The surface this nanobody covers is a patchwork: two helical stretches, some strand residues and the loops beside them, mixing hydrophobic side chains with several arginines and exposed backbone. It belongs to a nuclear transport factor 2 family protein from Actinomycetota.

Target sequence: MSFDQATMWEALEKRLAETDNPRHRAMLEVGIEHAKAEADRSVERLMATLVEDPAYHFWVRGRDIGPKGADGVRAYYEQFVGSGGAVFESPKERVVVDDHNVVSEAEVSNYVPGKVAAARGYTVPDDSGHYLVRFRNIVFFVFGEDPTRAIGEDSVTSMDPDAWERVADADLPEAYTHYLAELG

Starting nanobody: DVQLQESGGGSVQAGGSLTLSCTASGLGISFLAVGWYRQAPGKERELIATISVDFLEKYKDSVQGRFIITRDNTGDNTKSTVTLQMNRLKPEDTAVYYCNTAGGLRGSDTWGQGTRVTVSS

Predicted starting complex, target first:
Amino acid sequence: MSFDQATMWEALEKRLAETDNPRHRAMLEVGIEHAKAEADRSVERLMATLVEDPAYHFWVRGRDIGPKGADGVRAYYEQFVGSGGAVFESPKERVVVDDHNVVSEAEVSNYVPGKVAAARGYTVPDDSGHYLVRFRNIVFFVFGEDPTRAIGEDSVTSMDPDAWERVADADLPEAYTHYLAELG
Amino acid sequence: DVQLQESGGGSVQAGGSLTLSCTASGLGISFLAVGWYRQAPGKERELIATISVDFLEKYKDSVQGRFIITRDNTGDNTKSTVTLQMNRLKPEDTAVYYCNTAGGLRGSDTWGQGTRVTVSS
Repeated sequence: MSFDQATMWEALEKRLAETDNPRHRAMLEVGIEHAKAEADRSVERLMATLVEDPAYHFWVRGRDIGPKGADGVRAYYEQFVGSGGAVFESPKERVVVDDHNVVSEAEVSNYVPGKVAAARGYTVPDDSGHYLVRFRNIVFFVFGEDPTRAIGEDSVTSMDPDAWERVADADLPEAYTHYLAELG
Repeated sequence: DVQLQESGGGSVQAGGSLTLSCTASGLGISFLAVGWYRQAPGKERELIATISVDFLEKYKDSVQGRFIITRDNTGDNTKSTVTLQMNRLKPEDTAVYYCNTAGGLRGSDTWGQGTRVTVSS
């Protein structure tokens, strides 16, 4: 099975091709650019898809742990792209669009260094190793009046904190090992 | 750098309760797990409770069911307040208590002065 980052935006492109509503098309185009900016690990392009004062809401265990404000969201993305954990697949199984939301549902496959998982508070048997975690993720890319800039991202994630699978070096995707080499 | 400041220690009788507080600050602190450690005289510092970036709690067996760790982060991701509620205290809980980042089996190299807890029989 090949690793393919295009899974992060392919379903949105398909939906865009099927969408005539100009507002929905504009929102989908922003969602596609945002996903591509994530794959390119470009914080500036990510921030450019958002309003000046965005708010993210990540609902986990009854708490909202999403970053708030431009500084908070930027810090979140800078940590994300520099962490070693920014390589994942996200093939969307469902895409729903209304006047204010582009919603996607996917099982995400994320490759993460053991030291990163440990620093986040998860137990891995060998923190010098590399791990794959899979989780169900539902993401709302949320819009206000202006369909060309999102006001934020809301998500609900179902992750088993014990489901970290050690990946042998020979089985690591080239995109992941290249990304780690770029970090130094 | 992470800055850590513990408070809330004191003396109590066995069976009593104390609440410890930790203010942890630094760029990106909300992206790191935080834990409480303790060090009894003549013993190594030990991790007794952790709370992950997504609020998953873990406890050492010796405190499970008696201690409760909670966390509150600022929205700009620069400050975390982490609380340890200690109930049904035993003389064996007497130690200096520290908070620190809790990645893997170790905290960061930078430690605060800690807060002393004394439990008398």

Every structure and outcome here is a computer prediction, with nothing measured at the bench. Each trial edits the incumbent, the best binder so far. Numbering runs sequentially along each chain, without an antibody scheme.

## Trial 1: Ala33Trp

Problem: In the binder's CDR1, Ala33 makes a backbone-to-backbone hydrogen bond with target Ala119. In what direction, if any, would Ala33Trp move predicted binding?

Solution: Sharply downward, so alanine stays. The binder can no longer be placed reliably, probably because an indole cannot fit where the backbones run so close.

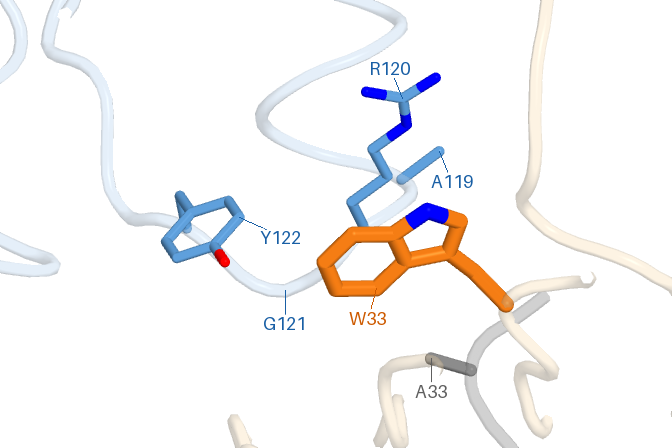
Ala33Trp near target Ala119, Arg120, Gly121 and Tyr122, with the old side chain gray, the new one orange and target residues blue. Here and below, any dashes link polar atoms that lie close in one sampled model; the text follows the consensus of the predictions, so the two can differ.

## Trial 2: Val53Asp

Problem: CDR2's Val53 rests against target Arg120, and their backbones share a hydrogen bond. Does Val53Asp strengthen the binder's hold?

Solution: No, predicted binding weakens, and valine stays. Aspartate keeps both contacts and adds a salt bridge to that arginine, but contacts with target Tyr122 and Arg63 are lost elsewhere. The bridge may not repay the cost of partly burying a charge.

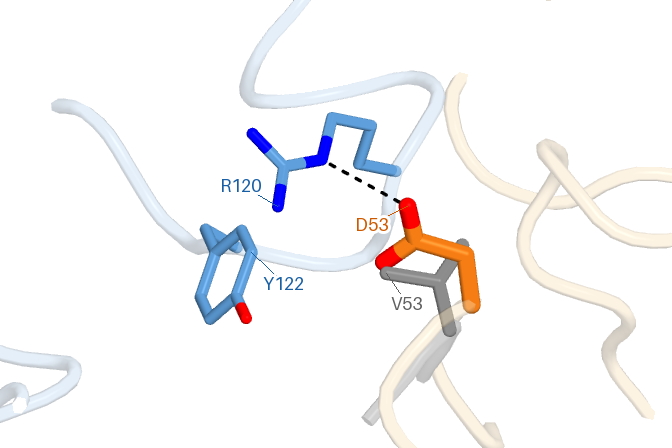
Val53Asp beside target Arg120 and Tyr122.

## Trial 3: Leu56Phe + Gly103Asn

Problem: CDR2's Leu56 lies against target Arg61 and Pro161, while CDR3's Gly103 grazes target Ala118 and Ala119. Would Leu56Phe + Gly103Asn bind any differently from the incumbent?

Solution: Essentially no differently in the prediction, and the pair is dropped. Phenylalanine meets the same partners and asparagine only brushes target Ala119, which may explain the tie.

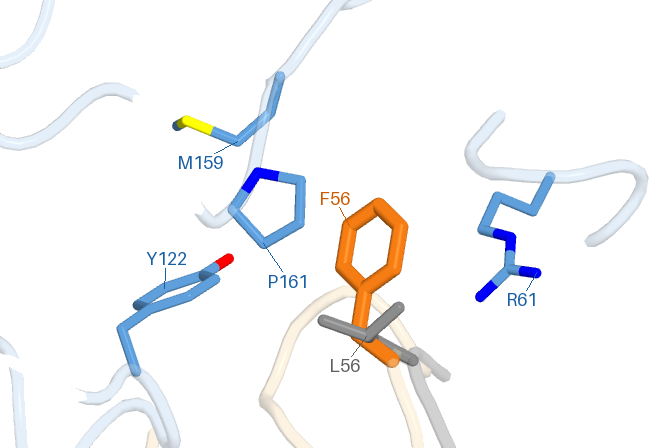
Leu56Phe among target Arg61, Tyr122, Met159 and Pro161.

## Trial 4: Phe31Leu + Phe55Arg

Problem: CDR1's Phe31 touches Tyr76 and Gln79 on a target helix, and CDR2's Phe55 touches Arg63 and Ile65 on a target loop. Would Phe31Leu + Phe55Arg help or hurt?

Solution: It hurts predicted binding badly and is rejected. No dependable binding arrangement emerges. Removing two aromatic rings plausibly strips away hydrophobic packing, though neither edit can be blamed individually.

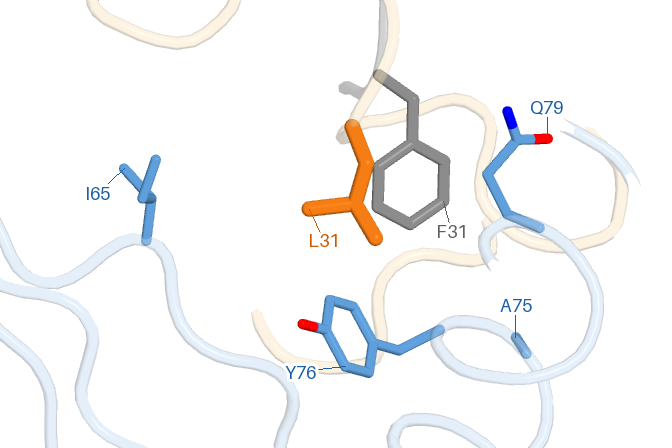
Phe31Leu near target Ile65, Ala75, Tyr76 and Gln79.

## Trial 5: Ser52Trp

Problem: CDR2's Ser52 sits against target Gly121. Is Ser52Trp favourable or unfavourable for binding?

Solution: Strongly unfavourable in the model, so serine stays. No convincing complex forms. Glycine allows a close approach to the target backbone, likely leaving too little room for tryptophan.

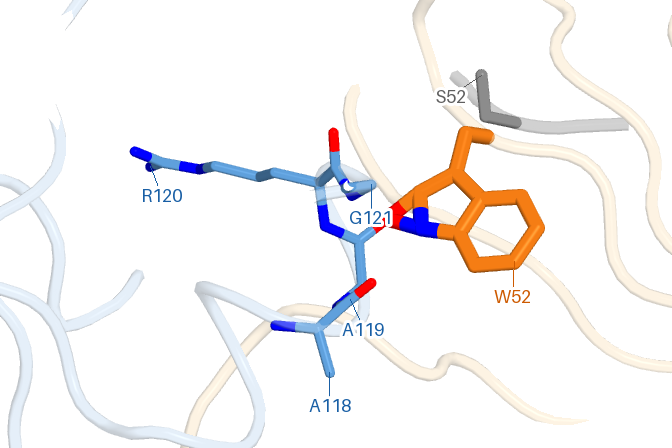
Ser52Trp alongside target Ala118 through Gly121.

## Trial 6: Ala102Tyr

Problem: CDR3's Ala102 just reaches target Ala118. What happens to binding with Ala102Tyr?

Solution: Predicted binding stays put, as does the incumbent. Tyrosine leans on target Gly121, apparently too modest a gain to matter.

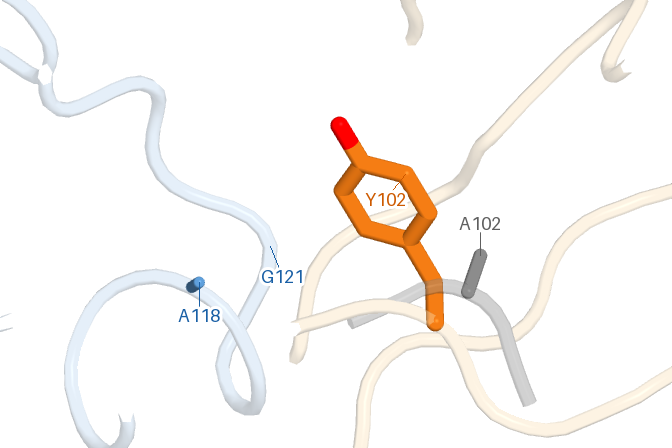
Ala102Tyr near target Ala118 and Gly121.

## Trial 7: Phe31Tyr + Phe55Ile

Problem: Binder Phe31 contacts target Tyr76 and Gln79, and binder Phe55 contacts target Arg63 and Ile65. Which way, if any, would Phe31Tyr + Phe55Ile move binding?

Solution: Neither way, by prediction, and the pair is set aside. Tyrosine keeps both helix partners, while isoleucine retains target Ile65. Unlike trial 4, this preserves a ring at 31 and a hydrophobic residue at 55, which may be enough.

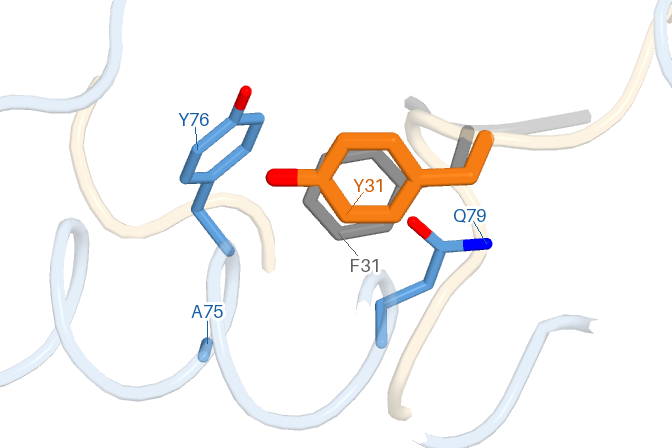
Phe31Tyr beside target Ala75, Tyr76 and Gln79.

## Trial 8: Leu56Phe + Ala102Arg

Problem: Binder Leu56 rests on target Arg61 and Pro161, and binder Ala102 skims target Ala118. Does Leu56Phe + Ala102Arg strengthen the hold?

Solution: Yes, predicted binding strengthens, and both edits enter the incumbent. Phenylalanine keeps leucine's partners, while arginine forms a salt bridge with Asp127 in a target loop. Binder Leu105 also gains contact with target Pro113. Given trial 3, the charge pair is the likelier cause, but neither edit is tested alone.

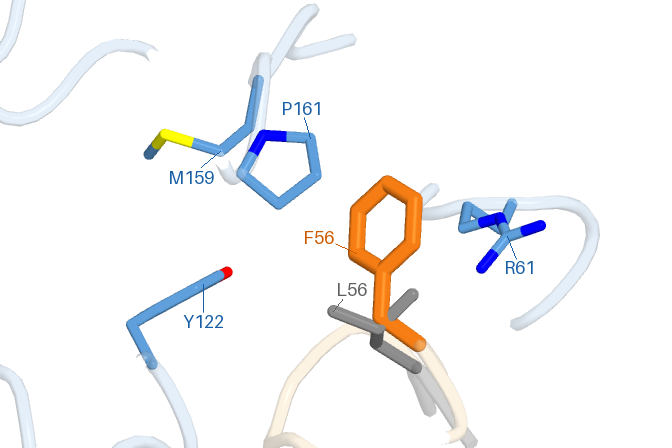
Leu56Phe with target Arg61, Tyr122, Met159 and Pro161.

## Trial 9: Phe56Trp + Arg102Asn

Problem: Binder Phe56 now meets target Arg61 and Pro161, and binder Arg102 pairs with target Asp127. Would Phe56Trp + Arg102Asn bind any differently from the incumbent?

Solution: Yes, more weakly in the model, so both are discarded. Tryptophan keeps the same partners, while asparagine touches target Ala119 and loses the salt bridge. That loss is a plausible cause, although the larger ring could contribute.

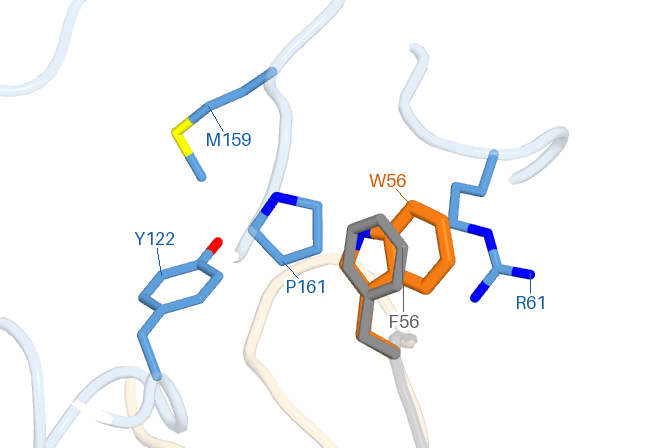
Phe56Trp among target Arg61, Tyr122, Met159 and Pro161.

## Trial 10: Asp54Glu

Problem: CDR2's Asp54 touches and hydrogen-bonds to target Tyr122. Would Asp54Glu help or hurt?

Solution: Neither, really, says the prediction, and aspartate stays. Glutamate preserves both interactions and reaches Val60 on a target strand, so the longer acid seems to do much the same job.

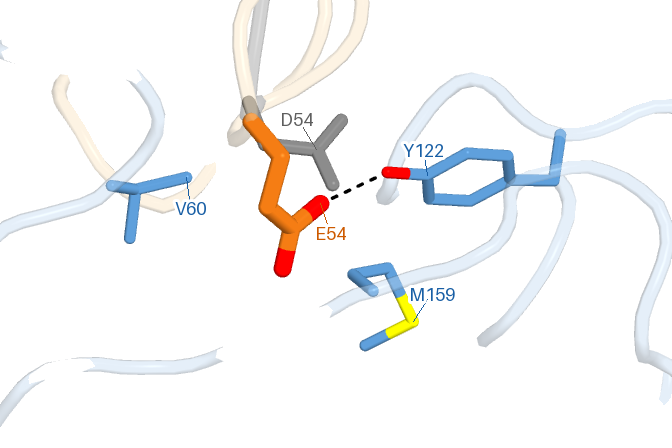
Asp54Glu near target Val60, Tyr122 and Met159.

## Trial 11: Asp54Tyr

Problem: Binder Asp54 still bonds to target Tyr122. Is Asp54Tyr favourable or unfavourable?

Solution: It looks neutral in the model and is not kept. Tyrosine trades that bond for packing against target Val60, Ile65, Arg120 and Met159, while binder Ala33 loses its backbone bond to target Ala119. Gains and losses may cancel.

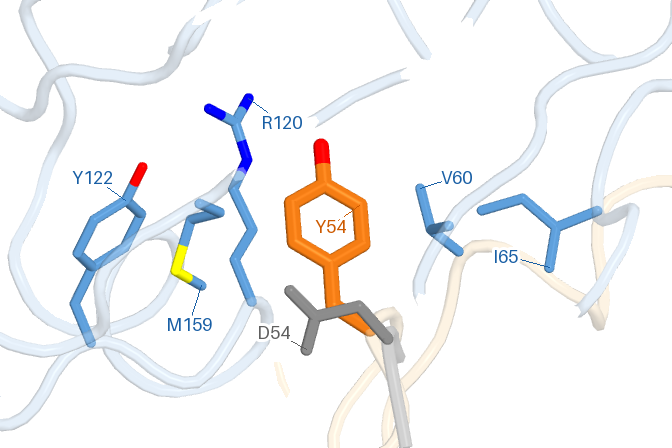
Asp54Tyr among target Val60, Ile65, Arg120, Tyr122 and Met159.

## Trial 12: Gly28Val

Problem: CDR1's Gly28 has no consistent contact with the target. What happens to binding with Gly28Val?

Solution: Predicted binding increases, and the edit joins the incumbent. Valine settles against Ala75 and Gln79, a turn apart on a target helix. Binder Ser30 gains a hydrogen bond to the backbone of target Ile65, and binder Phe31 reaches target Pro67. Valine probably adds nonpolar contact and may also steady the loop.

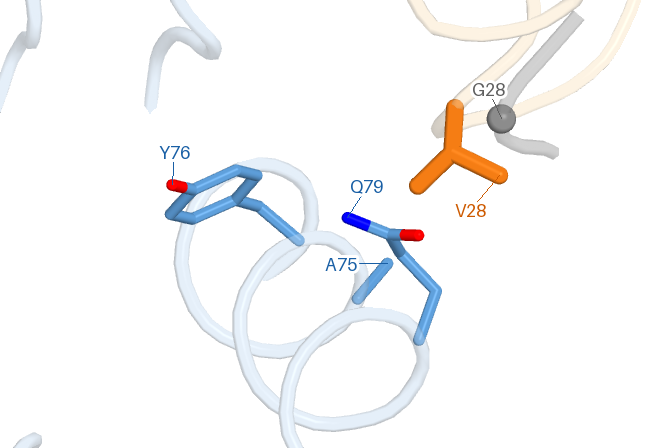
Gly28Val beside target Ala75, Tyr76 and Gln79.

## Trial 13: Arg106Tyr

Problem: CDR3's Arg106 only brushes target Gly82 and Leu183. In what direction, if any, would Arg106Tyr move binding?

Solution: Predicted binding holds steady, and arginine remains. Tyrosine lies against target Leu183, a contact perhaps too peripheral to count.

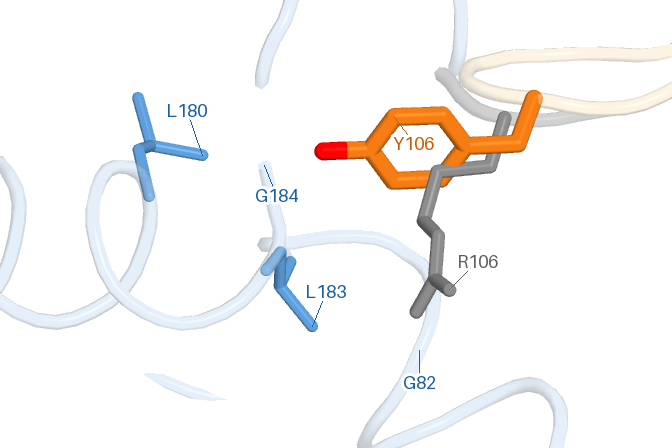
Arg106Tyr near target Gly82, Leu180, Leu183 and Gly184.

## Trial 14: Lys58His

Problem: CDR2's Lys58 hydrogen-bonds to target Thr123. Does Lys58His strengthen the hold?

Solution: No, predicted binding stays roughly level, and lysine remains. Histidine loses the bond and merely grazes target Gly121 and Thr123, suggesting that the bond is worth little.

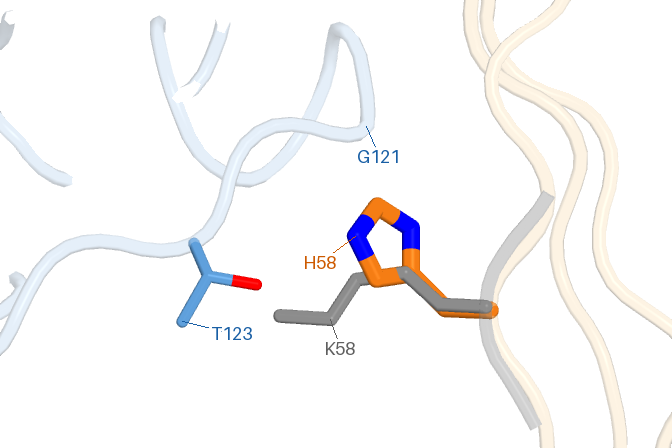
Lys58His beside target Gly121 and Thr123.

## Trial 15: Thr50Asp

Problem: CDR2's Thr50 makes glancing contact with target Gly121. Would Thr50Asp bind any differently from the incumbent?

Solution: Yes, more weakly in the prediction, so threonine stays. Aspartate makes the same faint contact, which does not explain the drop. Farther away, binder Leu27 loses target Ala75 and binder Ser30 loses target Ile65 as framework contacts appear, hinting that the binder shifts.

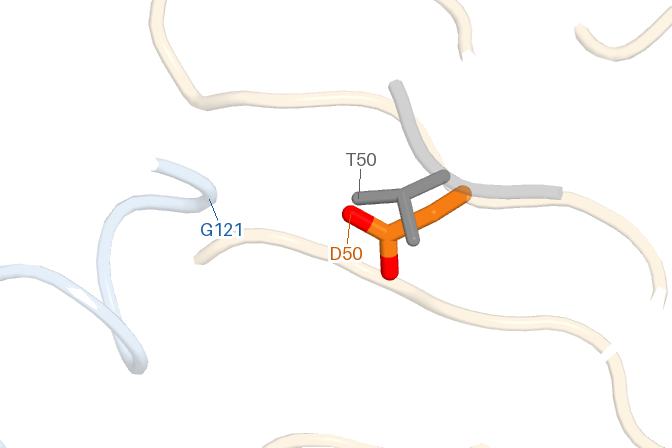
Thr50Asp near target Gly121.

## Trial 16: Ala33Gly

Problem: Binder Ala33 shares a backbone hydrogen bond with target Ala119 and touches target Arg120. Would Ala33Gly help or hurt?

Solution: It helps predicted binding and is kept. Glycine preserves the bond but gives up the arginine contact, while binder Arg102 gains packing against target Ala118. Together with trial 1, this suggests a tight spot where less bulk lets the chains fit more easily.

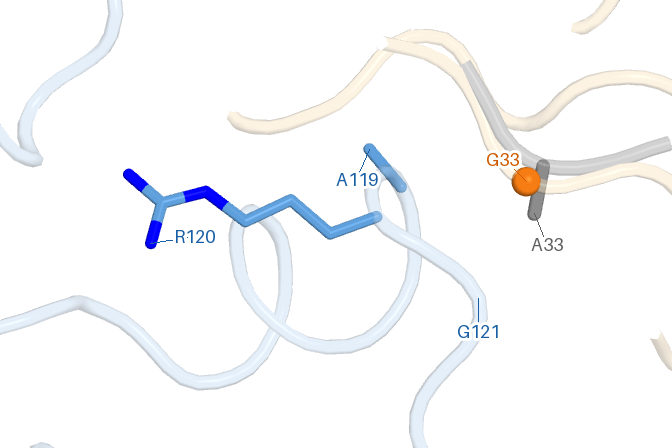
Ala33Gly beside target Ala119, Arg120 and Gly121.

## What this target wants

The best design carries Gly28Val + Ala33Gly + Leu56Phe + Ala102Arg. Its predicted binding is far better than the starting design's, and its interface is modelled with confidence.

Final sequence: DVQLQESGGGSVQAGGSLTLSCTASGLVISFLGVGWYRQAPGKERELIATISVDFFEKYKDSVQGRFIITRDNTGDNTKSTVTLQMNRLKPEDTAVYYCNTRGGLRGSDTWGQGTRVTVSS

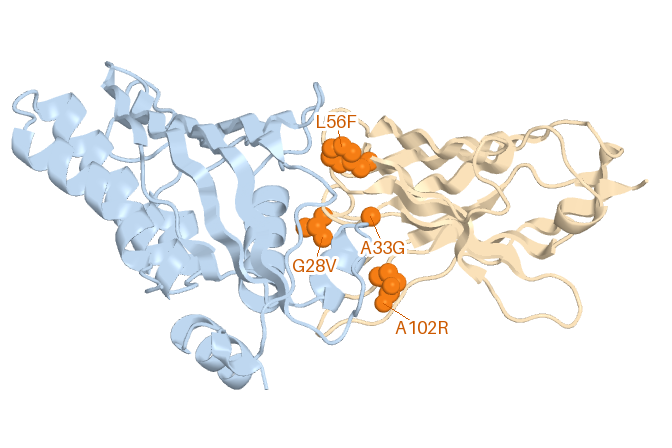
The final complex, with the target pale blue, the binder pale orange and side chains that differ from the start as orange spheres.

The predictions favour a close fit along target Ala119 to Gly121, where binder positions 33 and 53 make backbone hydrogen bonds. Of the residues tried, glycine does best at 33, small serine at 52 and nonpolar valine at 53. Tryptophan at 33 or 52 and aspartate at 50 or 53 are the choices to avoid.

Around that core, they favour hydrophobic cover: valine at 28 and an aromatic ring at 31 against the target's Ala75 to Gln79 helix, a nonpolar residue at 55 against target Ile65, and phenylalanine or perhaps leucine at 56. Leucine at 31 combined with arginine at 55 fares very poorly.

Arginine at binder position 102, reaching target Asp127, also appears favoured, though that evidence comes from paired edits. Binder positions 54, 58 and 106 tolerate the substitutions tried, with no predicted gain.